# Fitting a minibinder to the helical face of a TetR domain

The surface covered by this binder was built mostly from helices. Aromatic and aliphatic side chains lined its middle, while glutamates, asparagines and short loops lay around its edges. It belonged to a Viridibacillus protein containing a Firmicutes-type TetR transcriptional regulator C-terminal domain.

Target sequence: MKEGLDPREIRSLESIKNAYFNMLTSSETISIKTLCESANITRPTFYKHYSSINELMDKFSEEMLNDLTSHIAVQQKMAIRDLSSTNLPENMVSLFKHIKDNHSFYERFLLQNRKTKFAKEFKRIIRSFVEEGIGAAQESGMTVIVPKDILIQYATGAFLEVIISWLADLDRYTPEELTEILLKISISGPYIEDIS

The binder was an 84-residue miniprotein with three helices.

Starting design: VSVFVLALYFFYVASISIESDDYEEQLRESDEIHAEGAALFVKLMRKYGASEEEIEQFRKAAKRMNRRMKRRLKKRHLEELARQ

Co-folded model of the target and the binder:
Amino acid sequence: MKEGLDPREIRSLESIKNAYFNMLTSSETISIKTLCESANITRPTFYKHYSSINELMDKFSEEMLNDLTSHIAVQQKMAIRDLSSTNLPENMVSLFKHIKDNHSFYERFLLQNRKTKFAKEFKRIIRSFVEEGIGAAQESGMTVIVPKDILIQYATGAFLEVIISWLADLDRYTPEELTEILLKISISGPYIEDIS
Amino acid sequence: VSVFVLALYFFYVASISIESDDYEEQLRESDEIHAEGAALFVKLMRKYGASEEEIEQFRKAAKRMNRRMKRRLKKRHLEELARQ
């Protein structure tokens, strides 16, 4: 009995999503045939939900980017009462957790090919984050003394390359460690004086 | 103060909910959000060797962001009063 979504339809959508992400991990070419085989569904069942592999990919990309922006550009709400227990900016930590939790997608559509639609939109979101920082600096009374487009390119490129380098070896740093490393670099640079 | 620190602070405080429907309480919530958020970032800046001059620049930026938030709250409040 249908009431919005049939339990079988929910299972089919979950099976399709699970199969898709599993196939991303294996670097297989994804076709409707191979996806249906992996999800243990028929082609008619696939077509109930999606018109093509490209539509499915665009939908998952949109969901991924919306989740990403909830950590950078669109606020993920945190309660005021939690502030006093915080040792790191949790929005940045949660951003890196999101990337790690979805590493197969990021590896395929950002690390392995920077010219995908997903990669271009990801870079645009990083650029927007940088632009807001420049705006905040100017509002605090600071003057940008270099061409603004060069500053944006420099900062966007640095942040993007750190993320891409981390994607190539996700076990080297936890999301918390990466956040702390970026803060150290951003605040005072990577050096301390040796006190031996 | 670096672009990344200011951007991160901006989005950090923006991620924290103002929960009250009461205007005066919203102003107090805005003050608390920025006080606690700035304290976190000042603690990190000191831990990682920022100069007191850099910390003061950051505090000034945080204070200006709070004033902008409070102006937004005031504008919304006045618009609601005008609808009555």
């Amino acid at each position: 009995m249908k009431e919005g979504l049939d339990p079988r339809e929910i299972r089919s959508l979950e099976s399709i999503k699970n199969a898709y992400f599993n196939m991303l991990t294996s670097s297989e070419t994804i076709s409707i045939k191979t996806l249906c085989e992996s999800a243990n569904i028929t082609r008619p069942t696939f077509y109930k939900h999606y018109s093509s592999i490209n539509e499915l990919m665009d939908k998952f990309s949109e969901e991924m980017l919306n989740d990403l922006t909830s950590h950078i550009a669109v606020q993920q709400k945190m309660a005021i009462r939690d502030l006093s227990s915080t040792n790191l900016p949790e929005n940045m930590v949660s951003l890196f957790k999101h990337i790690k939790d979805n590493h197969s997608f990021y590896e395929r559509f950002l690390l392995q090919n920077r010219k995908t639609k997903f990669a271009k939109e990801f870079k645009r979101i990083i650029r927007s984050f940088v632009e807001e920082g420049i705006g905040a600096a100017q509002e605090s009374g600071m003057t940008v003394i270099v061409p603004k487009d060069i500053l944006i390119q420099y900062a966007t490129g640095a942040f993007l390359e750190v993320i891409i380098s981390w994607l190539a070896d996700l076990d080297r740093y936890t999301p918390e460690e990466l956040t702390e490393i970026l803060l150290k670099i951003s605040i005072s640079g990577p050096y301390i004086e040796d006190i031996s | 103060v670096s672009v990344f620190v200011l951007a991160l602070y901006f989005f950090y405080v923006a991620s924290i909910s103002i929960e009250s429907d009461d205007y005066e309480e919203q102003l107090r919530e805005s003050d608390e959000i920025h006080a606690e958020g700035a304290a976190l970032f000042v603690k990190l800046m000191r831990k990682y060797g920022a100069s007191e001059e850099e910390i003061e620049q950051f505090r000034k930026a945080a204070k200006r962001m709070n004033r902008r938030m409070k102006r937004r709250l005031k504008k919304r409040h006045l618009e609601e009063l005008a609808r009555q």

Every structure and binding effect described here was computed, and none was observed in an experiment. Each mutant was made from the current lead, meaning the best design up to that point, and ranked against it. All substitutions were in the binder.

## Helix 3 and the target's acidic edge

When Ala61→Val was applied, predicted binding weakened. Ala61, in the binder's third helix, had only grazed target Ser140, and with valine there the binder could not be placed reliably on the target. That left no new contacts to explain the loss, and the starting design remained the current lead.

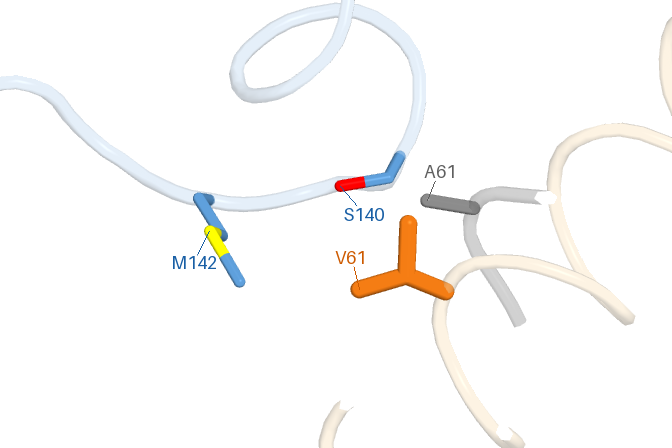
Ala61→Val is shown with target Ser140 and Met142, with the old side chain in gray, the new one in orange and target residues in blue. These views use one predicted model apiece and draw its polar contacts as dashes; only those that persist from model to model count as bonds in the text.

The mutant combining Arg64→Ala and Arg68→Ala showed greatly improved binding in the prediction. Both helix 3 arginines had engaged target Glu139, Arg64 by a hydrogen bond to its backbone and Arg68 by a salt bridge. In their place, Ala64 rested against target Ala136 and Glu139, while Ala68 scarcely reached the glutamate.

The whole binder shifted, bringing its Val3 against target Leu151 and its Leu44 against target Pro89, although other contacts were lost. The long arginines may have held helix 3 away from a better fit, but neither substitution was tested separately. This mutant became the current lead.

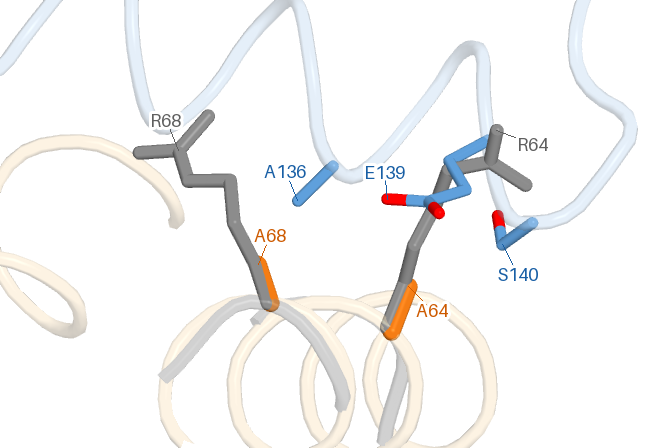
Arg64→Ala and Arg68→Ala are shown with target Ala136, Glu139 and Ser140, with the old binder overlaid on the new placement.

## Contacts across the three helices

With Leu6→His and Tyr48→Trp, the modelled interaction suffered badly, and the pair was dropped. In helix 1, histidine kept leucine's contacts with target Gly133 and Ala137 and added Met142, but it put a polar ring on a nonpolar patch. In helix 2, tryptophan still lay against target Leu183, Lys184 and Ile187, yet lost tyrosine's hydrogen bonds to target Glu180 and Ser188. Either change could have been responsible.

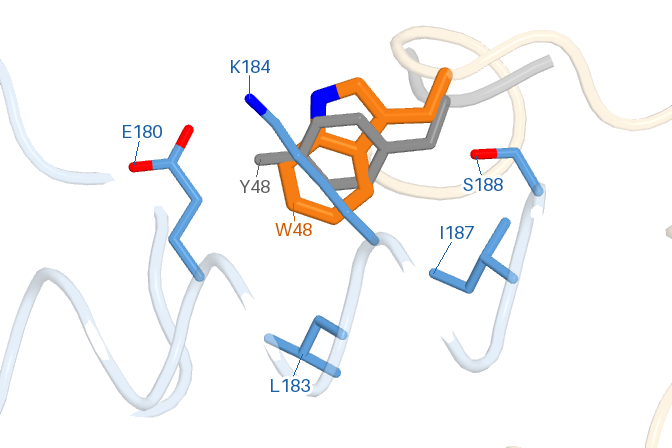
Tyr48→Trp is shown with target Glu180, Leu183, Lys184, Ile187 and Ser188.

The consequence of Ala61→Lys with Arg72→Phe was much weaker predicted binding. In the current lead, Ala61 sat against target Ala136, and Arg72, farther along helix 3, formed a salt bridge with target Glu132. The mutant had no well-defined placement and was set aside. Lysine may have been too long and polar for its site, and phenylalanine could not have supplied the salt bridge.

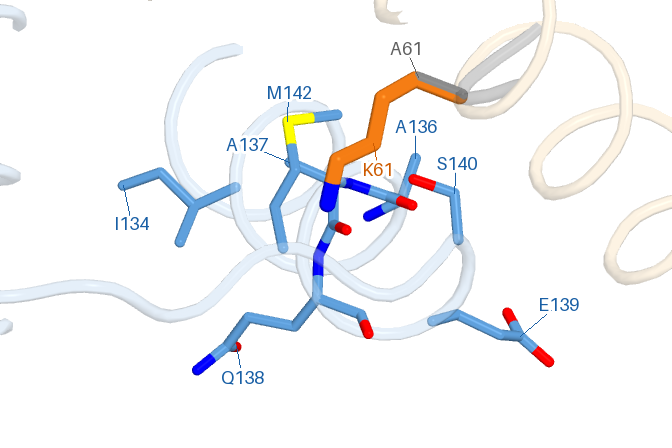
Ala61→Lys is overlaid on the earlier complex, near target Ala136, Ala137, Ser140 and Met142.

Taken as a pair, Leu6→Gly and Arg71→Val gave a mutant expected to bind far less tightly than the current lead. Binder Leu6 had covered target Gly133 and Ala137, while binder Arg71, in helix 3, had paired with target Glu139. No dependable arrangement emerged for the mutant. Glycine removes side-chain packing and tends to loosen helices, and valine carries no charge, so both were plausible causes. Neither was kept.

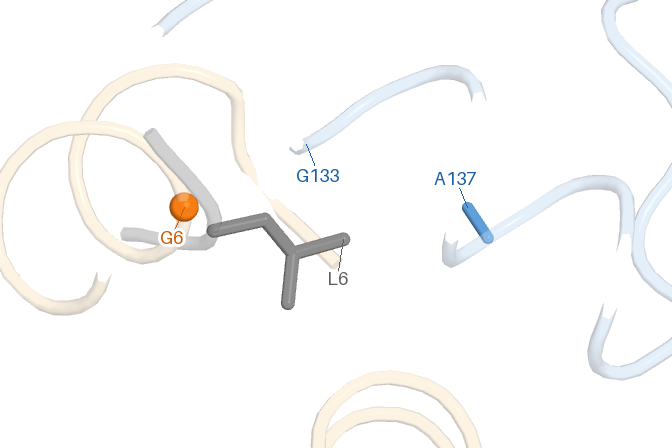
Leu6→Gly is overlaid on the earlier complex, beside target Gly133 and Ala137.

## The loop after helix 1

Our model suggested that Ser17→Thr with Met45→Val severely hindered recognition of the target. Ser17, in the binder's loop, had hydrogen-bonded to target His71, and Met45, in helix 2, had leaned on target Ile187. The mutant's position was uncertain, and the current lead stood. Valine is shorter than methionine and less suited to a helix, while threonine adds a branch near the backbone, but their effects could not be separated.

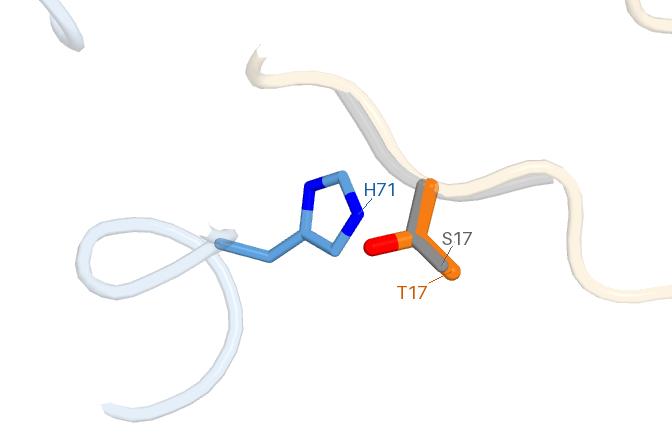
Ser17→Thr is overlaid on the earlier complex, beside target His71.

When Ser17→Pro was applied, predicted binding stayed about the same. Proline gave up serine's hydrogen bonds to target His71 and settled against target Ala73 instead. The nonpolar contact may have roughly repaid the polar ones, and the current lead kept its serine.

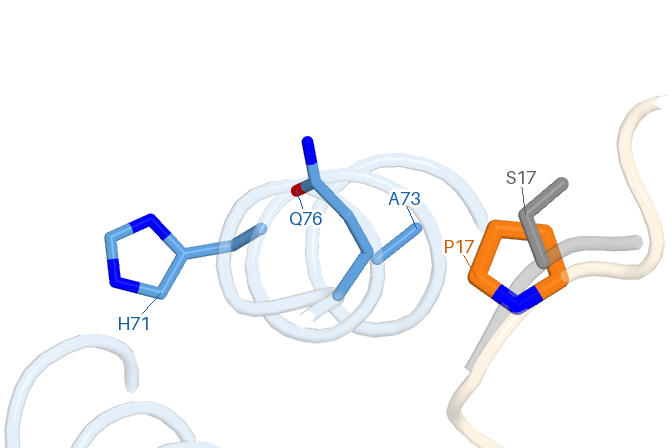
Ser17→Pro is shown with target His71, Ala73 and Gln76.

## Where helices 1 and 3 share a target helix

The mutant carrying Phe10→Ala and Ala61→Val showed improved binding in the model and became the current lead. In helix 1, Ala10 still touched target Phe129 and Glu132, as the larger ring had. In helix 3, Val61 extended alanine's contact with target Ala136 to Ala137 and Met142. Binder Ala14 took over from Ala7 against target Phe129, and binder Arg67 gained a salt bridge with target Glu139.

The same valine had ranked worse in the starting design, so its value apparently depended on its surroundings. Trimming Phe10, or the earlier removal of the arginines, may have let it fit, though neither new substitution could be credited alone.

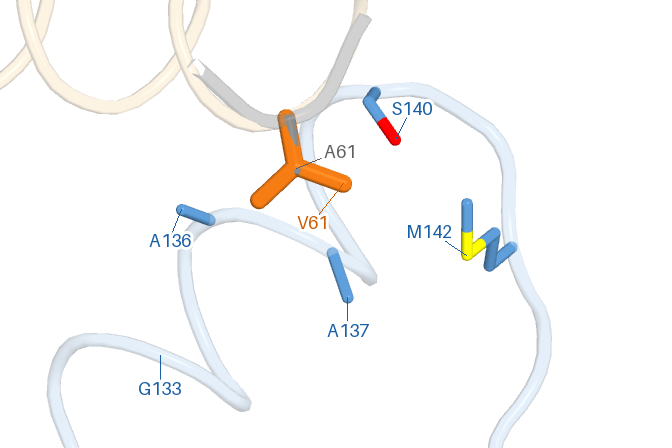
Ala61→Val is shown with target Gly133, Ala136, Ala137, Ser140 and Met142.

## Around target Asn91

With Ser15→Gln, the computed interaction suffered heavily, and serine was retained. This small residue at the end of binder helix 1 had fitted against target Asn91. The mutant yielded no trustworthy complex, so the cause was uncertain, but glutamine may have needed more room than the site offered.

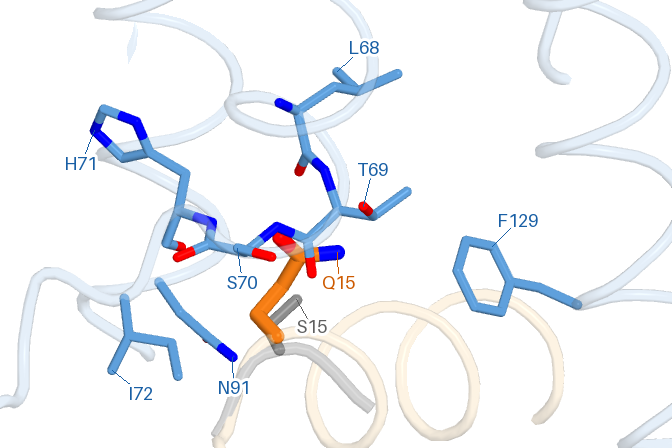
Ser15→Gln is overlaid on the earlier complex, near target His71, Ile72, Asn91 and Phe129.

The consequence of Tyr12→Gln with Ala64→Val was essentially unchanged predicted binding. In helix 1, Gln12 preserved tyrosine's contacts with target Pro89 and Asn91 and added a hydrogen bond to the latter's backbone. Val64 met target Ala136, Glu139 and Ser140 just as alanine had. Binder Ile16 gained contact with target Ile80, while binder Arg67 lost its salt bridge. These changes seemed to balance, and the current lead stayed.

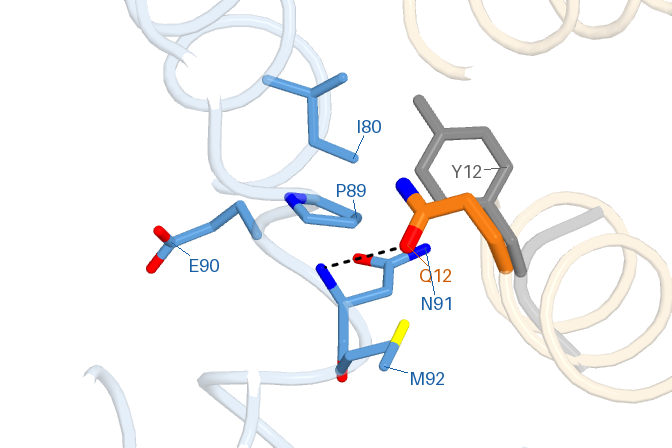
Tyr12→Gln is shown with target Ile80, Pro89, Glu90, Asn91 and Met92.

## The nonpolar middle of the site

Taken together, Phe4→Ile and Gln57→Tyr were predicted to make binding far weaker than in the current lead. The ring of Phe4, in binder helix 1, had spanned target Tyr154, Ala155, Ala158, Phe159 and Ser186, and isoleucine no longer reached Tyr154 or Ala158. In helix 3, Tyr57 touched target Met142 as glutamine had, while binder Val1 lost that contact. The missing ring looked the likelier cause, though it was not tested alone. Both substitutions were discarded.

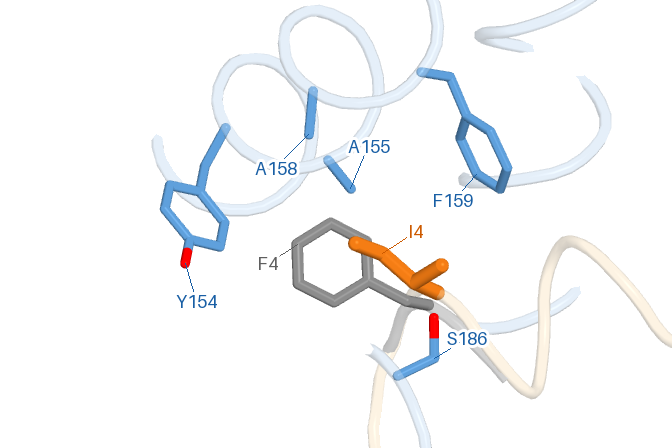
Phe4→Ile is shown with target Tyr154, Ala155, Ala158, Phe159 and Ser186.

Our model suggested that Leu8→Tyr with Ile16→Leu hindered recognition, so neither was carried forward. In helix 1, Tyr8 retained leucine's contacts with target Met92 and Phe159 and reached on to Leu182, Leu183 and Ser186. However, binder Phe4 lost target Ser186, and binder Leu44 and Tyr48 lost target Leu183. The larger side chain may simply have displaced its neighbors. Loop position 16 made no lasting contact with the target in either form.

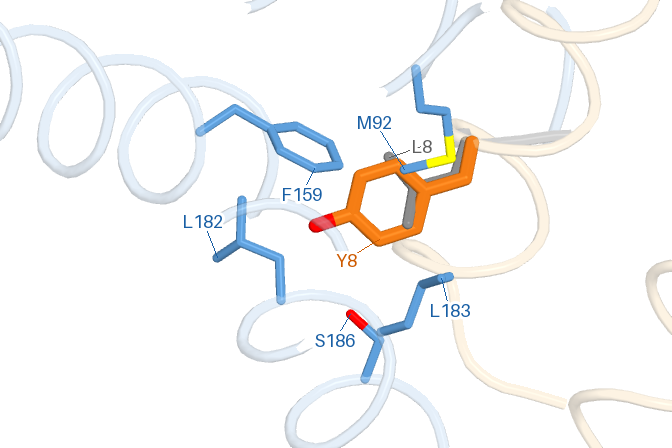
Leu8→Tyr is shown with target Met92, Phe159, Leu182, Leu183 and Ser186.

## The rims of the interface

When Ser17→Pro was applied to the design that now carried Ala10 and Val61, predicted binding strengthened, and the mutant became the current lead. Here serine had no consistent partner on the target, whereas proline again met target Ala73. Binder Phe11 gained contact with target Ile72 and a backbone hydrogen bond to target Asn91, while binder Tyr12 lost its own bond to that asparagine and reached target Gln76.

Earlier, proline had cost the hydrogen bonds to target His71. This time they were already absent, which may be why an even trade became a gain.

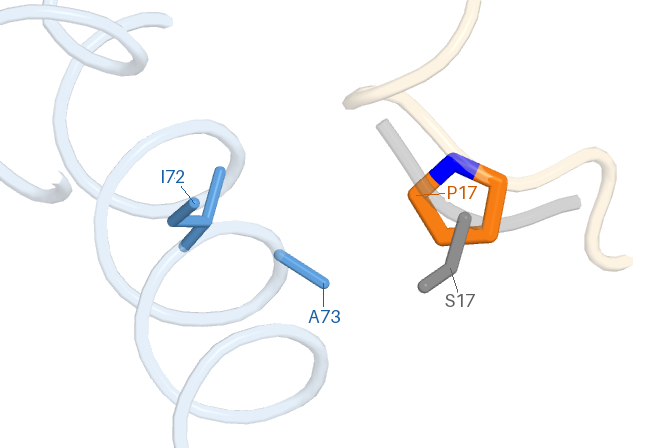
Ser17→Pro is shown with target Ile72 and Ala73.

The mutant with Val5→Ala and Tyr12→Trp, both in helix 1, showed reduced binding in the prediction and was not kept. Ala5 still touched target Ile187, though with less side chain to offer. Trp12 moved to target Asn87 and Leu88, abandoning tyrosine's hydrogen bond to target Gln76 and its packing against Pro89 and Asn91. Binder Phe11 and Ser15 also lost interactions with that asparagine, suggesting that the bulky indole disturbed this end of the helix, although Ala5 may have contributed.

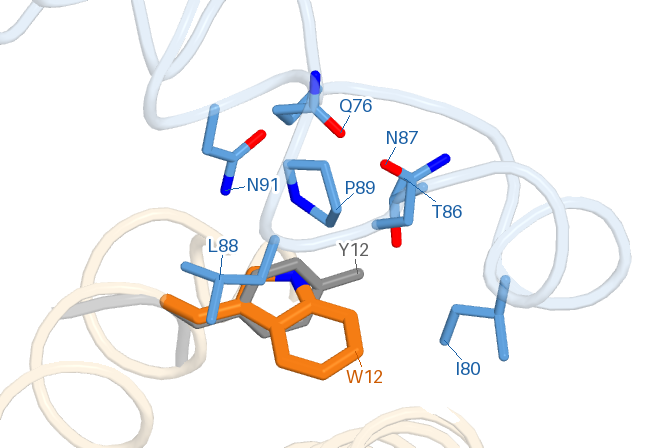
Tyr12→Trp is shown with target Gln76, Asn87, Leu88, Pro89 and Asn91.

With Val61→Glu, the modelled interaction suffered, and valine stayed. It had covered target Ala136, Ala137 and Met142, of which glutamate kept only Ala137. A carboxylate was probably a poor match for this nonpolar patch, where it would have to shed water without gaining a charged partner.

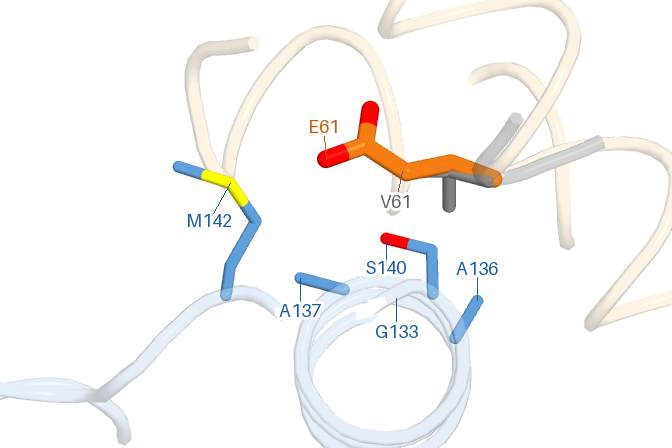
Val61→Glu is shown with target Gly133, Ala136, Ala137, Ser140 and Met142.

## The interface as a whole

The best design of the series carried Phe10→Ala, Ser17→Pro, Ala61→Val, Arg64→Ala and Arg68→Ala. Its predicted binding was far better than the starting design's, and its interface was modelled with confidence.

Final design: VSVFVLALYAFYVASIPIESDDYEEQLRESDEIHAEGAALFVKLMRKYGASEEEIEQFRKVAKAMNRAMKRRLKKRHLEELARQ

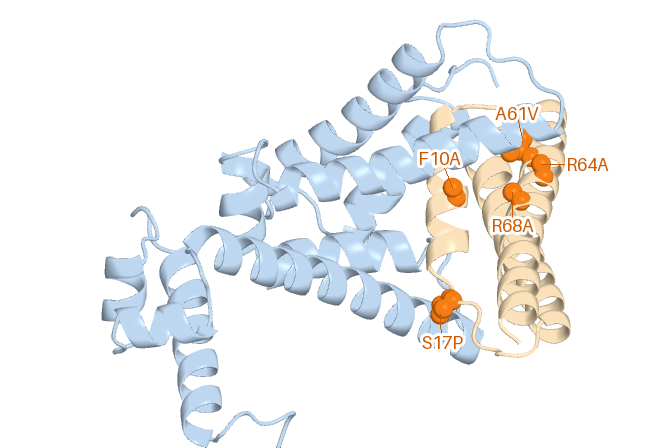
The final complex is shown with the target in pale blue, the binder in pale orange and the side chains that differ from the start as orange spheres.

In the middle of the site, the predictions favored a nonpolar helix 1, with Phe4 spread across target Tyr154, Ala158 and Phe159, Leu8 against target Met92, and Phe11 among target Ile72, Leu95 and Phe129. Beside it, binder Met45 and Tyr48 covered target Ile187, and the tyrosine also hydrogen-bonded to target Glu180. Mutants that replaced binder Phe4, Leu6, Leu8, Met45 or Tyr48 all ranked lower, though each carried a second substitution.

Along helix 3, the predictions favored compact, uncharged side chains: alanine or valine at 64, alanine at 68, and valine at 61 once positions 10, 64 and 68 had been trimmed. Binder Arg67, Arg71 and Arg72 supplied the salt bridges to target Glu139 and Glu132. At the end of helix 1, a small serine suited position 15, tyrosine or glutamine appeared acceptable at 12, and proline helped at loop position 17 when it cost no hydrogen bonds from that residue. The computed results argued against a charge at binder position 61, a longer side chain at 15 and, less certainly, larger residues at 8, 12 and 48.